Client: The target is an ANR family transcriptional regulator from Serratia marcescens.

Target sequence: MTTTNGVDKTAEALAAAMFAPGSSRERHRLLSTQAAQLERNGQYDAAMRTWMQAANQALYDVERHWCESRAQWCEQCLQRQG

Starting antibody Fv, numbered sequentially along each chain: VH: EVQLVESGGGLMRPGGSLKLSCAASGFTFSDYAMSWVRQTPEKRLEWVAYINIGGSAKYYADTEKGRFTISRDNAKNTLYLQLSSLKIEDTAMYYCVRHLGLLNGINYWGQGTSVTVSS VL: DIKMTQSPSSMYASLGERVTFTCKASQDIYGFLSWFQQRPGKSPKTLIYRTSRLLDGVPSRFSGSGSGQDYSLTISSLEYEDMGVYFCLQSWDRPWTFGGGTKLELK

In silico complex, binder last:
Amino acid sequence: MTTTNGVDKTAEALAAAMFAPGSSRERHRLLSTQAAQLERNGQYDAAMRTWMQAANQALYDVERHWCESRAQWCEQCLQRQG
Amino acid sequence: EVQLVESGGGLMRPGGSLKLSCAASGFTFSDYAMSWVRQTPEKRLEWVAYINIGGSAKYYADTEKGRFTISRDNAKNTLYLQLSSLKIEDTAMYYCVRHLGLLNGINYWGQGTSVTVSS
Amino acid sequence: DIKMTQSPSSMYASLGERVTFTCKASQDIYGFLSWFQQRPGKSPKTLIYRTSRLLDGVPSRFSGSGSGQDYSLTISSLEYEDMGVYFCLQSWDRPWTFGGGTKLELK
Repeated sequence: MTTTNGVDKTAEALAAAMFAPGSSRERHRLLSTQAAQLERNGQYDAAMRTWMQAANQALYDVERHWCESRAQWCEQCLQRQG
Repeated sequence: EVQLVESGGGLMRPGGSLKLSCAASGFTFSDYAMSWVRQTPEKRLEWVAYINIGGSAKYYADTEKGRFTISRDNAKNTLYLQLSSLKIEDTAMYYCVRHLGLLNGINYWGQGTSVTVSS
Repeated sequence: DIKMTQSPSSMYASLGERVTFTCKASQDIYGFLSWFQQRPGKSPKTLIYRTSRLLDGVPSRFSGSGSGQDYSLTISSLEYEDMGVYFCLQSWDRPWTFGGGTKLELK
């Protein structure tokens, strides 16, 4: 490992790569934000679809399960709206 | 086990009407969205109509819009498709299908009922 | 409408061979792709949903993969009961549309 500054730059470089435009992490973040906004607006069909897209981009099981749970909630809301 | 049994098909002339039925068993029918899918004599599969769990939301393929009506009776565990103004191109095997939800498509198919429209 | 293209329309394979079916969407469908098998004289049976998730009771020799517009179904070692027609379906956007099918025949 390099100096403390080099370690910071290495961690910073890894973070930048994770959230680079087009990365799975950045796509997941953008989709999750969009899905939450759609859900707050009561647009449950679009929210459900967007939560499922976010789930497909999740790197971790807990994130994926959360997105799928929100999608399921949105589907239930949509079915009741009828 | 899940069972979907269609009935009501037959031989019709153009302009005629039929009502197809699908009896569901082996699952809680009112918990699932349902569709009708047809298979043409050329073996192509076409989605026809969709109905949500409560029956309040219905969607139709563009070519069947205004001629077909999907409905359900959750107390009788039965799905229906009213076919009106039948055309020769409506000739197909009609399948009752159960949706998996969450954009996951179809997980169960019925046995099919045959509709033949000829002059 | 999203067009689903399956090619070739038929293929021949020997028992024990690895067989791969392909399905192409006219736009991104984000992995919301199912595979069905229709044996001669029978109704379709669902094998896979959401690209790669096997339905209960489907043999493990079946697998699915893909993303974006390009998807595939693989049979790792062909068995006699696998003969039939294989269809894909996109469930991303209405109207939900099927591919034209690929018929698998014994060589």

Consultant: All structures and binding effects here are computed, not measured, and reflect a model's judgment of the interface.

Client: What does VL W92Q do? That CDR-L3 tryptophan rests against target R49 and Q53, and its backbone hydrogen-bonds to R49.

Consultant: Computed binding goes down. The variant has no reliable placement on the target, so its contacts are unknown. Glutamine probably cannot replace the broad surface that the ring offers those long side chains.

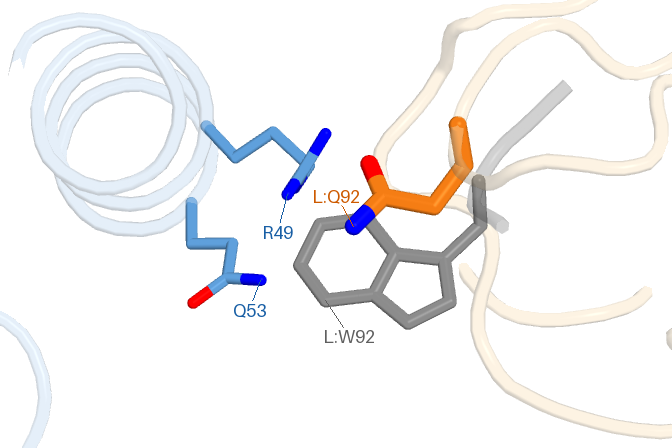
VL W92Q with target R49 and Q53; close-ups show the old side chain in gray, the new one in orange and target residues in blue. These views use one predicted model apiece and draw its polar contacts as dashes; only those that persist from model to model count as bonds in the text.

Client: What about VL F32W, in CDR-L1, where phenylalanine lies against target M52?

Consultant: The calculation strongly disfavors it. Again the model cannot settle on a binding arrangement. The space beside the methionine may not suit a larger ring.

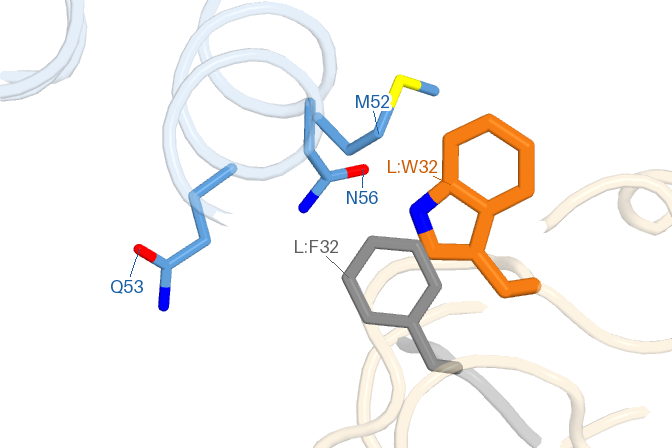
VL F32W with target M52, Q53 and N56.

Client: VH G54, in CDR-H2, has no consistent contact with the target. How does G54A fare?

Consultant: Computed binding goes up, and this becomes the parent sequence. A54 forms a backbone-to-backbone hydrogen bond with target Q79. VH N52 gains bonds to the backbone of target L78 and Q79, and VH S56 to that of target Q81, although VH L102 leaves target M52 and A71. Alanine is less flexible than glycine and may steady the loop against the end of the target's helix.

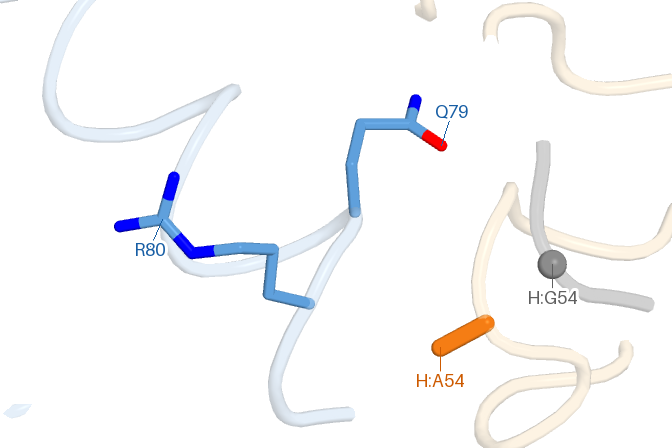
VH G54A with target Q79 and R80.

Client: In that parent sequence, VH Y50 in CDR-H2 hydrogen-bonds to target Q79. What happens with Y50D?

Consultant: It is disfavored by the calculation. Aspartate makes no lasting target contact, probably because it is too short. The bond from VH N52 to target Q79 also goes, as does a salt bridge between VL R94 and target D45.

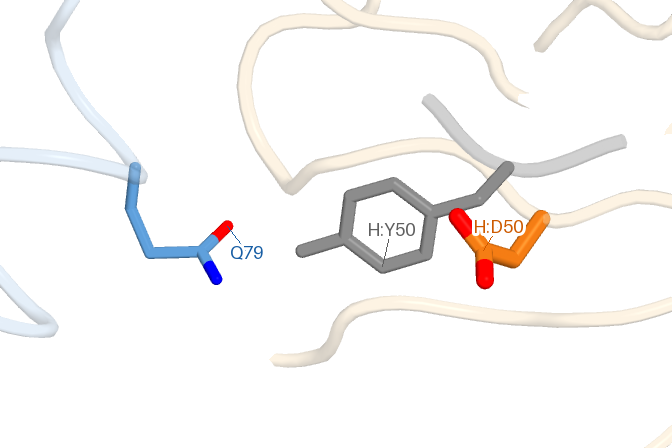
VH Y50D with target Q79.

Client: And VL W92R, replacing the ring that sits against target R49 and Q53?

Consultant: Computed binding goes down sharply, and no dependable arrangement emerges. Besides removing the ring, the mutation would put a positive charge near target R49, which could add repulsion.

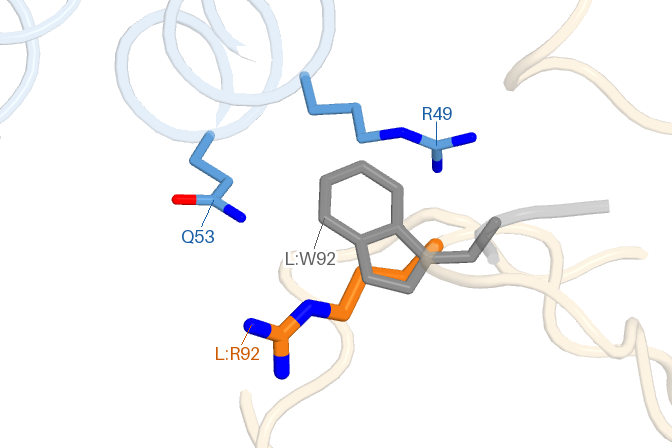
VL W92R with target R49 and Q53.

Client: VH G101, in CDR-H3, only grazes target E75. What does G101D give?

Consultant: A large drop in computed binding. The aspartate presses against target E75, bringing negative charges together, and VH L103 loses contact with target R49. Repulsion is the likely cause, though the loop may also need glycine's flexibility.

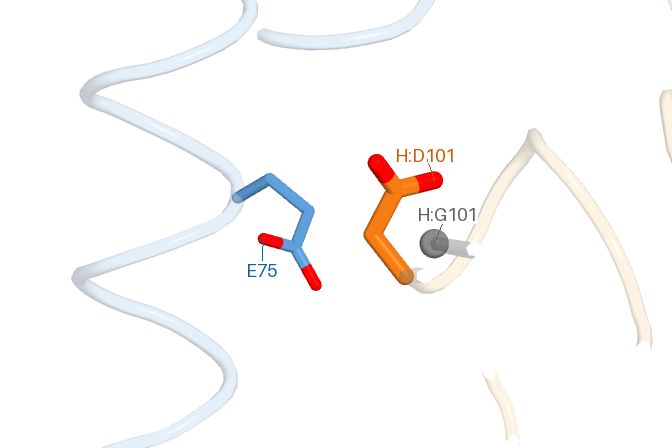
VH G101D with target E75.

Client: In the same loop, VH L103 nestles against target M48 and R49. How about L103F?

Consultant: The calculation disfavors it heavily. Phenylalanine keeps both contacts and adds target M52, but the antibody shifts, and VH N52 and I53 lose their hydrogen bonds to the target's L78–Q79 stretch. The extra bulk seems to be accommodated at the expense of CDR-H2.

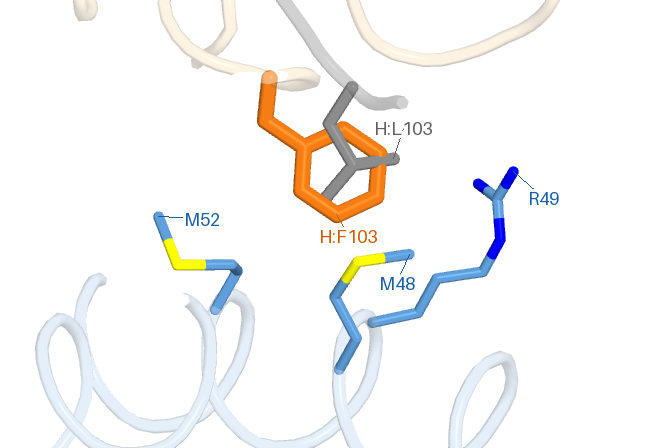
VH L103F with target M48, R49 and M52.

Client: What if VL W92F puts a different aromatic ring against target R49 and Q53?

Consultant: Computed binding goes down. Phenylalanine touches both residues, but VL R94 now sits near the similarly charged target R49, and VH A54 loses its bond to target Q79. With glutamine and arginine also disfavored, the position appears to need tryptophan's particular size and shape.

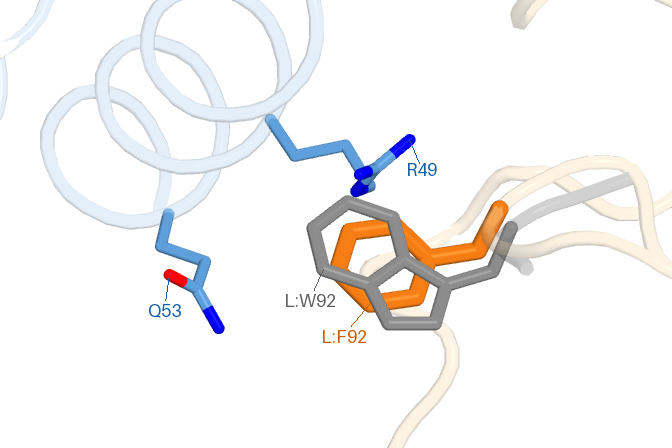
VL W92F with target R49 and Q53.

Client: VH A57, in CDR-H2, makes no regular target contact. What comes of A57V?

Consultant: It is favored by the calculation, so the parent sequence now carries VH G54A+A57V. Valine reaches target Q81. Elsewhere, VH Y59 gains a hydrogen bond to target D45, VL Y30 meets target N56, and VL W92 meets target M52. The branched side chain plausibly fills a gap and helps seat the whole Fv.

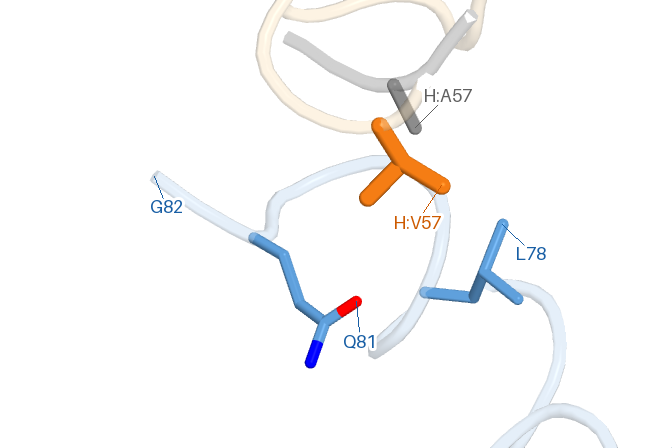
VH A57V with target L78, Q81 and G82.

Client: How does VH Y50S do, in place of the tyrosine bonded to target Q79?

Consultant: Computed binding goes down steeply. Serine has no stable target contact. VH Y59 loses its bond to target D45, and VL Y30 its packing against target Q53 and N56. A hydroxyl apparently helps little without the ring to carry it out to the target.

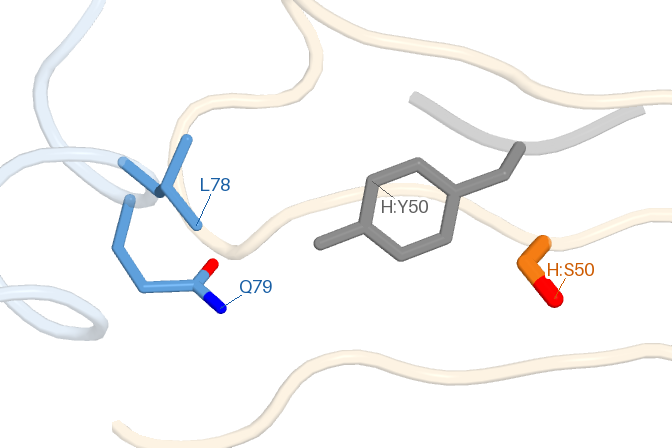
VH Y50S with target L78 and Q79.

Client: VH S56, in CDR-H2, hydrogen-bonds to the backbone of target Q81. What about S56D?

Consultant: That is strongly disfavored by the calculation. Aspartate touches target G82 instead, and VH N52, I53 and A54 lose hydrogen bonds to target L78 and Q79. New salt bridges, from VL R50 to target E68 and VL D93 to target R49, do not compensate. A negative charge probably sits poorly among the backbone carbonyls at the target's C-terminal end.

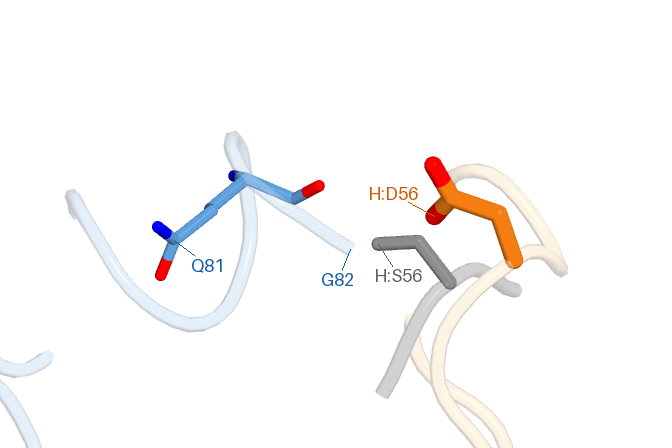
VH S56D with target Q81 and G82.

Client: What does VL F32W do in the present parent sequence, where the phenylalanine still contacts target M52?

Consultant: Once more, computed binding goes down a long way. This time the tryptophan is placed against target M52, and VL R50 pairs with target E68, but VH L103 comes away from target R49. The larger ring may disturb the neighboring packing.

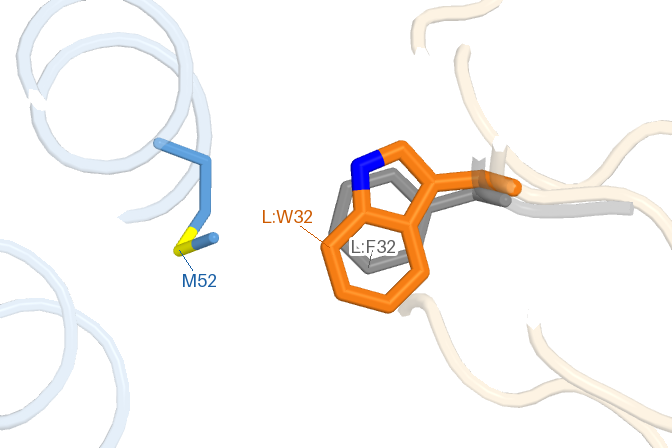
VL F32W with target M52.

Client: And VL F32L, for that same contact with target M52?

Consultant: It too is heavily disfavored by the calculation. Leucine only brushes the methionine. VH L103 moves from target R49 toward M52 and A71, while VH A54 and Y59 lose their hydrogen bonds. Since larger and smaller replacements both fare badly, phenylalanine looks like a close fit.

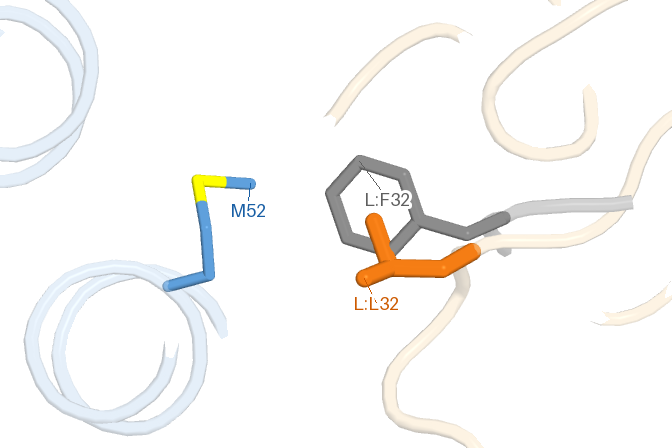
VL F32L with target M52.

Client: VH L102, in CDR-H3, lies against target D45 and M48, with a backbone hydrogen bond to target E75. What follows from L102G?

Consultant: Computed binding goes down substantially. The backbone bond survives, but the side-chain packing disappears, and VL W92 loses target M52. This suggests that leucine's nonpolar bulk matters, beyond anything its backbone provides.

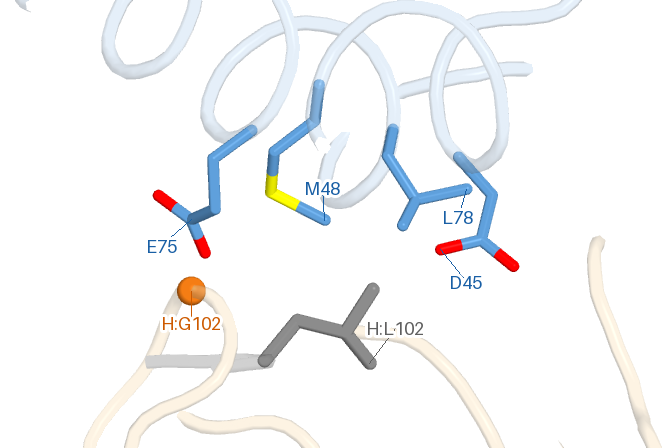
VH L102G with target D45, M48, E75 and L78.

Client: VH A33, in CDR-H1, makes only glancing contact with target Q79. How does A33N turn out?

Consultant: The calculation disfavors it by a wide margin. Asparagine hardly engages target Q79 either, while VH Y50 and I53 lose their bonds to it and VH N52 loses its bond to target L78. The larger side chain probably crowds that network.

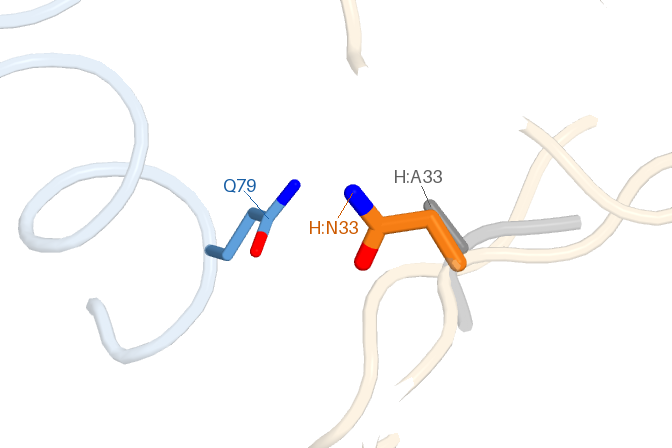
VH A33N with target Q79.

Client: What about VH S56T, at the serine bonded to the backbone of target Q81?

Consultant: Computed binding is essentially unchanged, and the parent sequence keeps serine. Threonine preserves the bond and adds packing against target Q81 and G82. Its methyl group seems tolerated, but the added contact brings no clear predicted benefit.

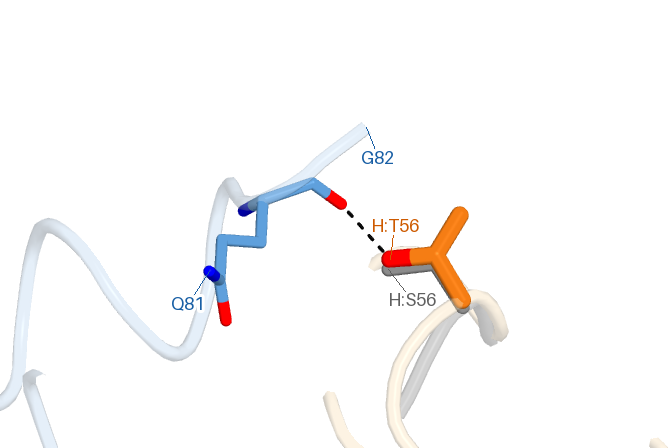
VH S56T with target Q81 and G82.

Client: And VH Y50I, where tyrosine supplies the hydrogen bond to target Q79?

Consultant: Computed binding goes down markedly. Isoleucine finds no persistent target contact. VH L102 picks up packing with target E75, L78 and Q79, while VH L103 loses target R49. Acidic, small polar and nonpolar replacements all miss Q79, which points to a need for both tyrosine's reach and its hydroxyl.

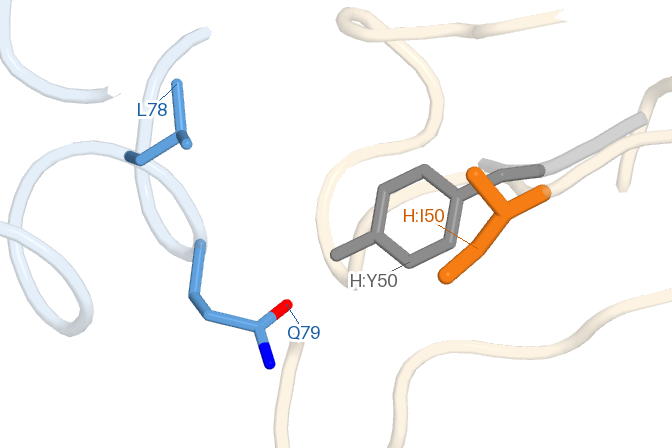
VH Y50I with target L78 and Q79.

Client: What does VH S56G do to the serine's bond with the backbone of target Q81?

Consultant: Computed binding goes up, and the mutation joins the parent sequence. Glycine bonds to target Q81 through its own backbone, and VH A54 now rests against target R80. Removing the side chain may let the backbones approach more closely. That would fit serine and threonine being acceptable here, while charged aspartate is disruptive.

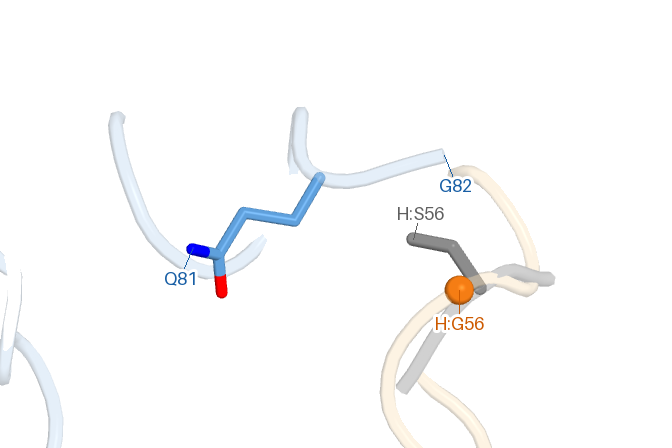
VH S56G with target Q81 and G82.

Client: Which design comes out best overall?

Consultant: The one carrying VH G54A+S56G+A57V, all in CDR-H2. Its computed binding is far above that of the starting antibody, and its interface is modelled with confidence.

Final sequence: VH: EVQLVESGGGLMRPGGSLKLSCAASGFTFSDYAMSWVRQTPEKRLEWVAYINIAGGVKYYADTEKGRFTISRDNAKNTLYLQLSSLKIEDTAMYYCVRHLGLLNGINYWGQGTSVTVSS VL: DIKMTQSPSSMYASLGERVTFTCKASQDIYGFLSWFQQRPGKSPKTLIYRTSRLLDGVPSRFSGSGSGQDYSLTISSLEYEDMGVYFCLQSWDRPWTFGGGTKLELK

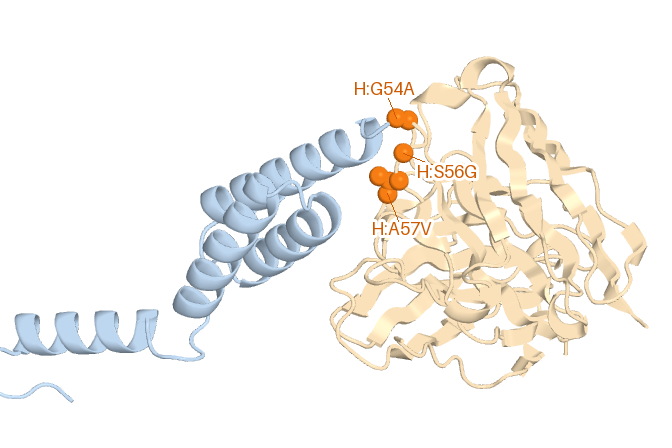
The whole final complex, with the target in pale blue, the binder in pale orange and side chains that differ from the start as orange spheres.

Client: So what does this target want from a binder?

Consultant: The predictions favor a CDR-H2 that fits closely along target L78 to Q81, largely through hydrogen bonds involving backbone. That means alanine at VH 54, glycine at VH 56 and valine at VH 57, alongside VH N52 and I53. VH Y50 supplies a long hydrogen-bonding side chain for target Q79, and VH 33 is best left small.

On the helical surface around target M48, R49, M52 and Q53, they favor well-matched hydrophobic side chains: leucines at VH 102 and 103, phenylalanine at VL 32 and tryptophan at VL 92. Polar contacts complete the modelled interface, with VL Y30 bonding to target Q53, and VH Y59 and VL R94 engaging target D45.

They disfavor aspartate at VH 101 beside target E75 or at VH 56 near the target's tail, and arginine at VL 92 near target R49. They also argue against adding bulk at VH 103 or VL 32, trimming VH 102, VL 32 or VL 92, and replacing VH Y50. An extra contact or salt bridge is a poor trade when it costs the CDR-H2 hydrogen bonds.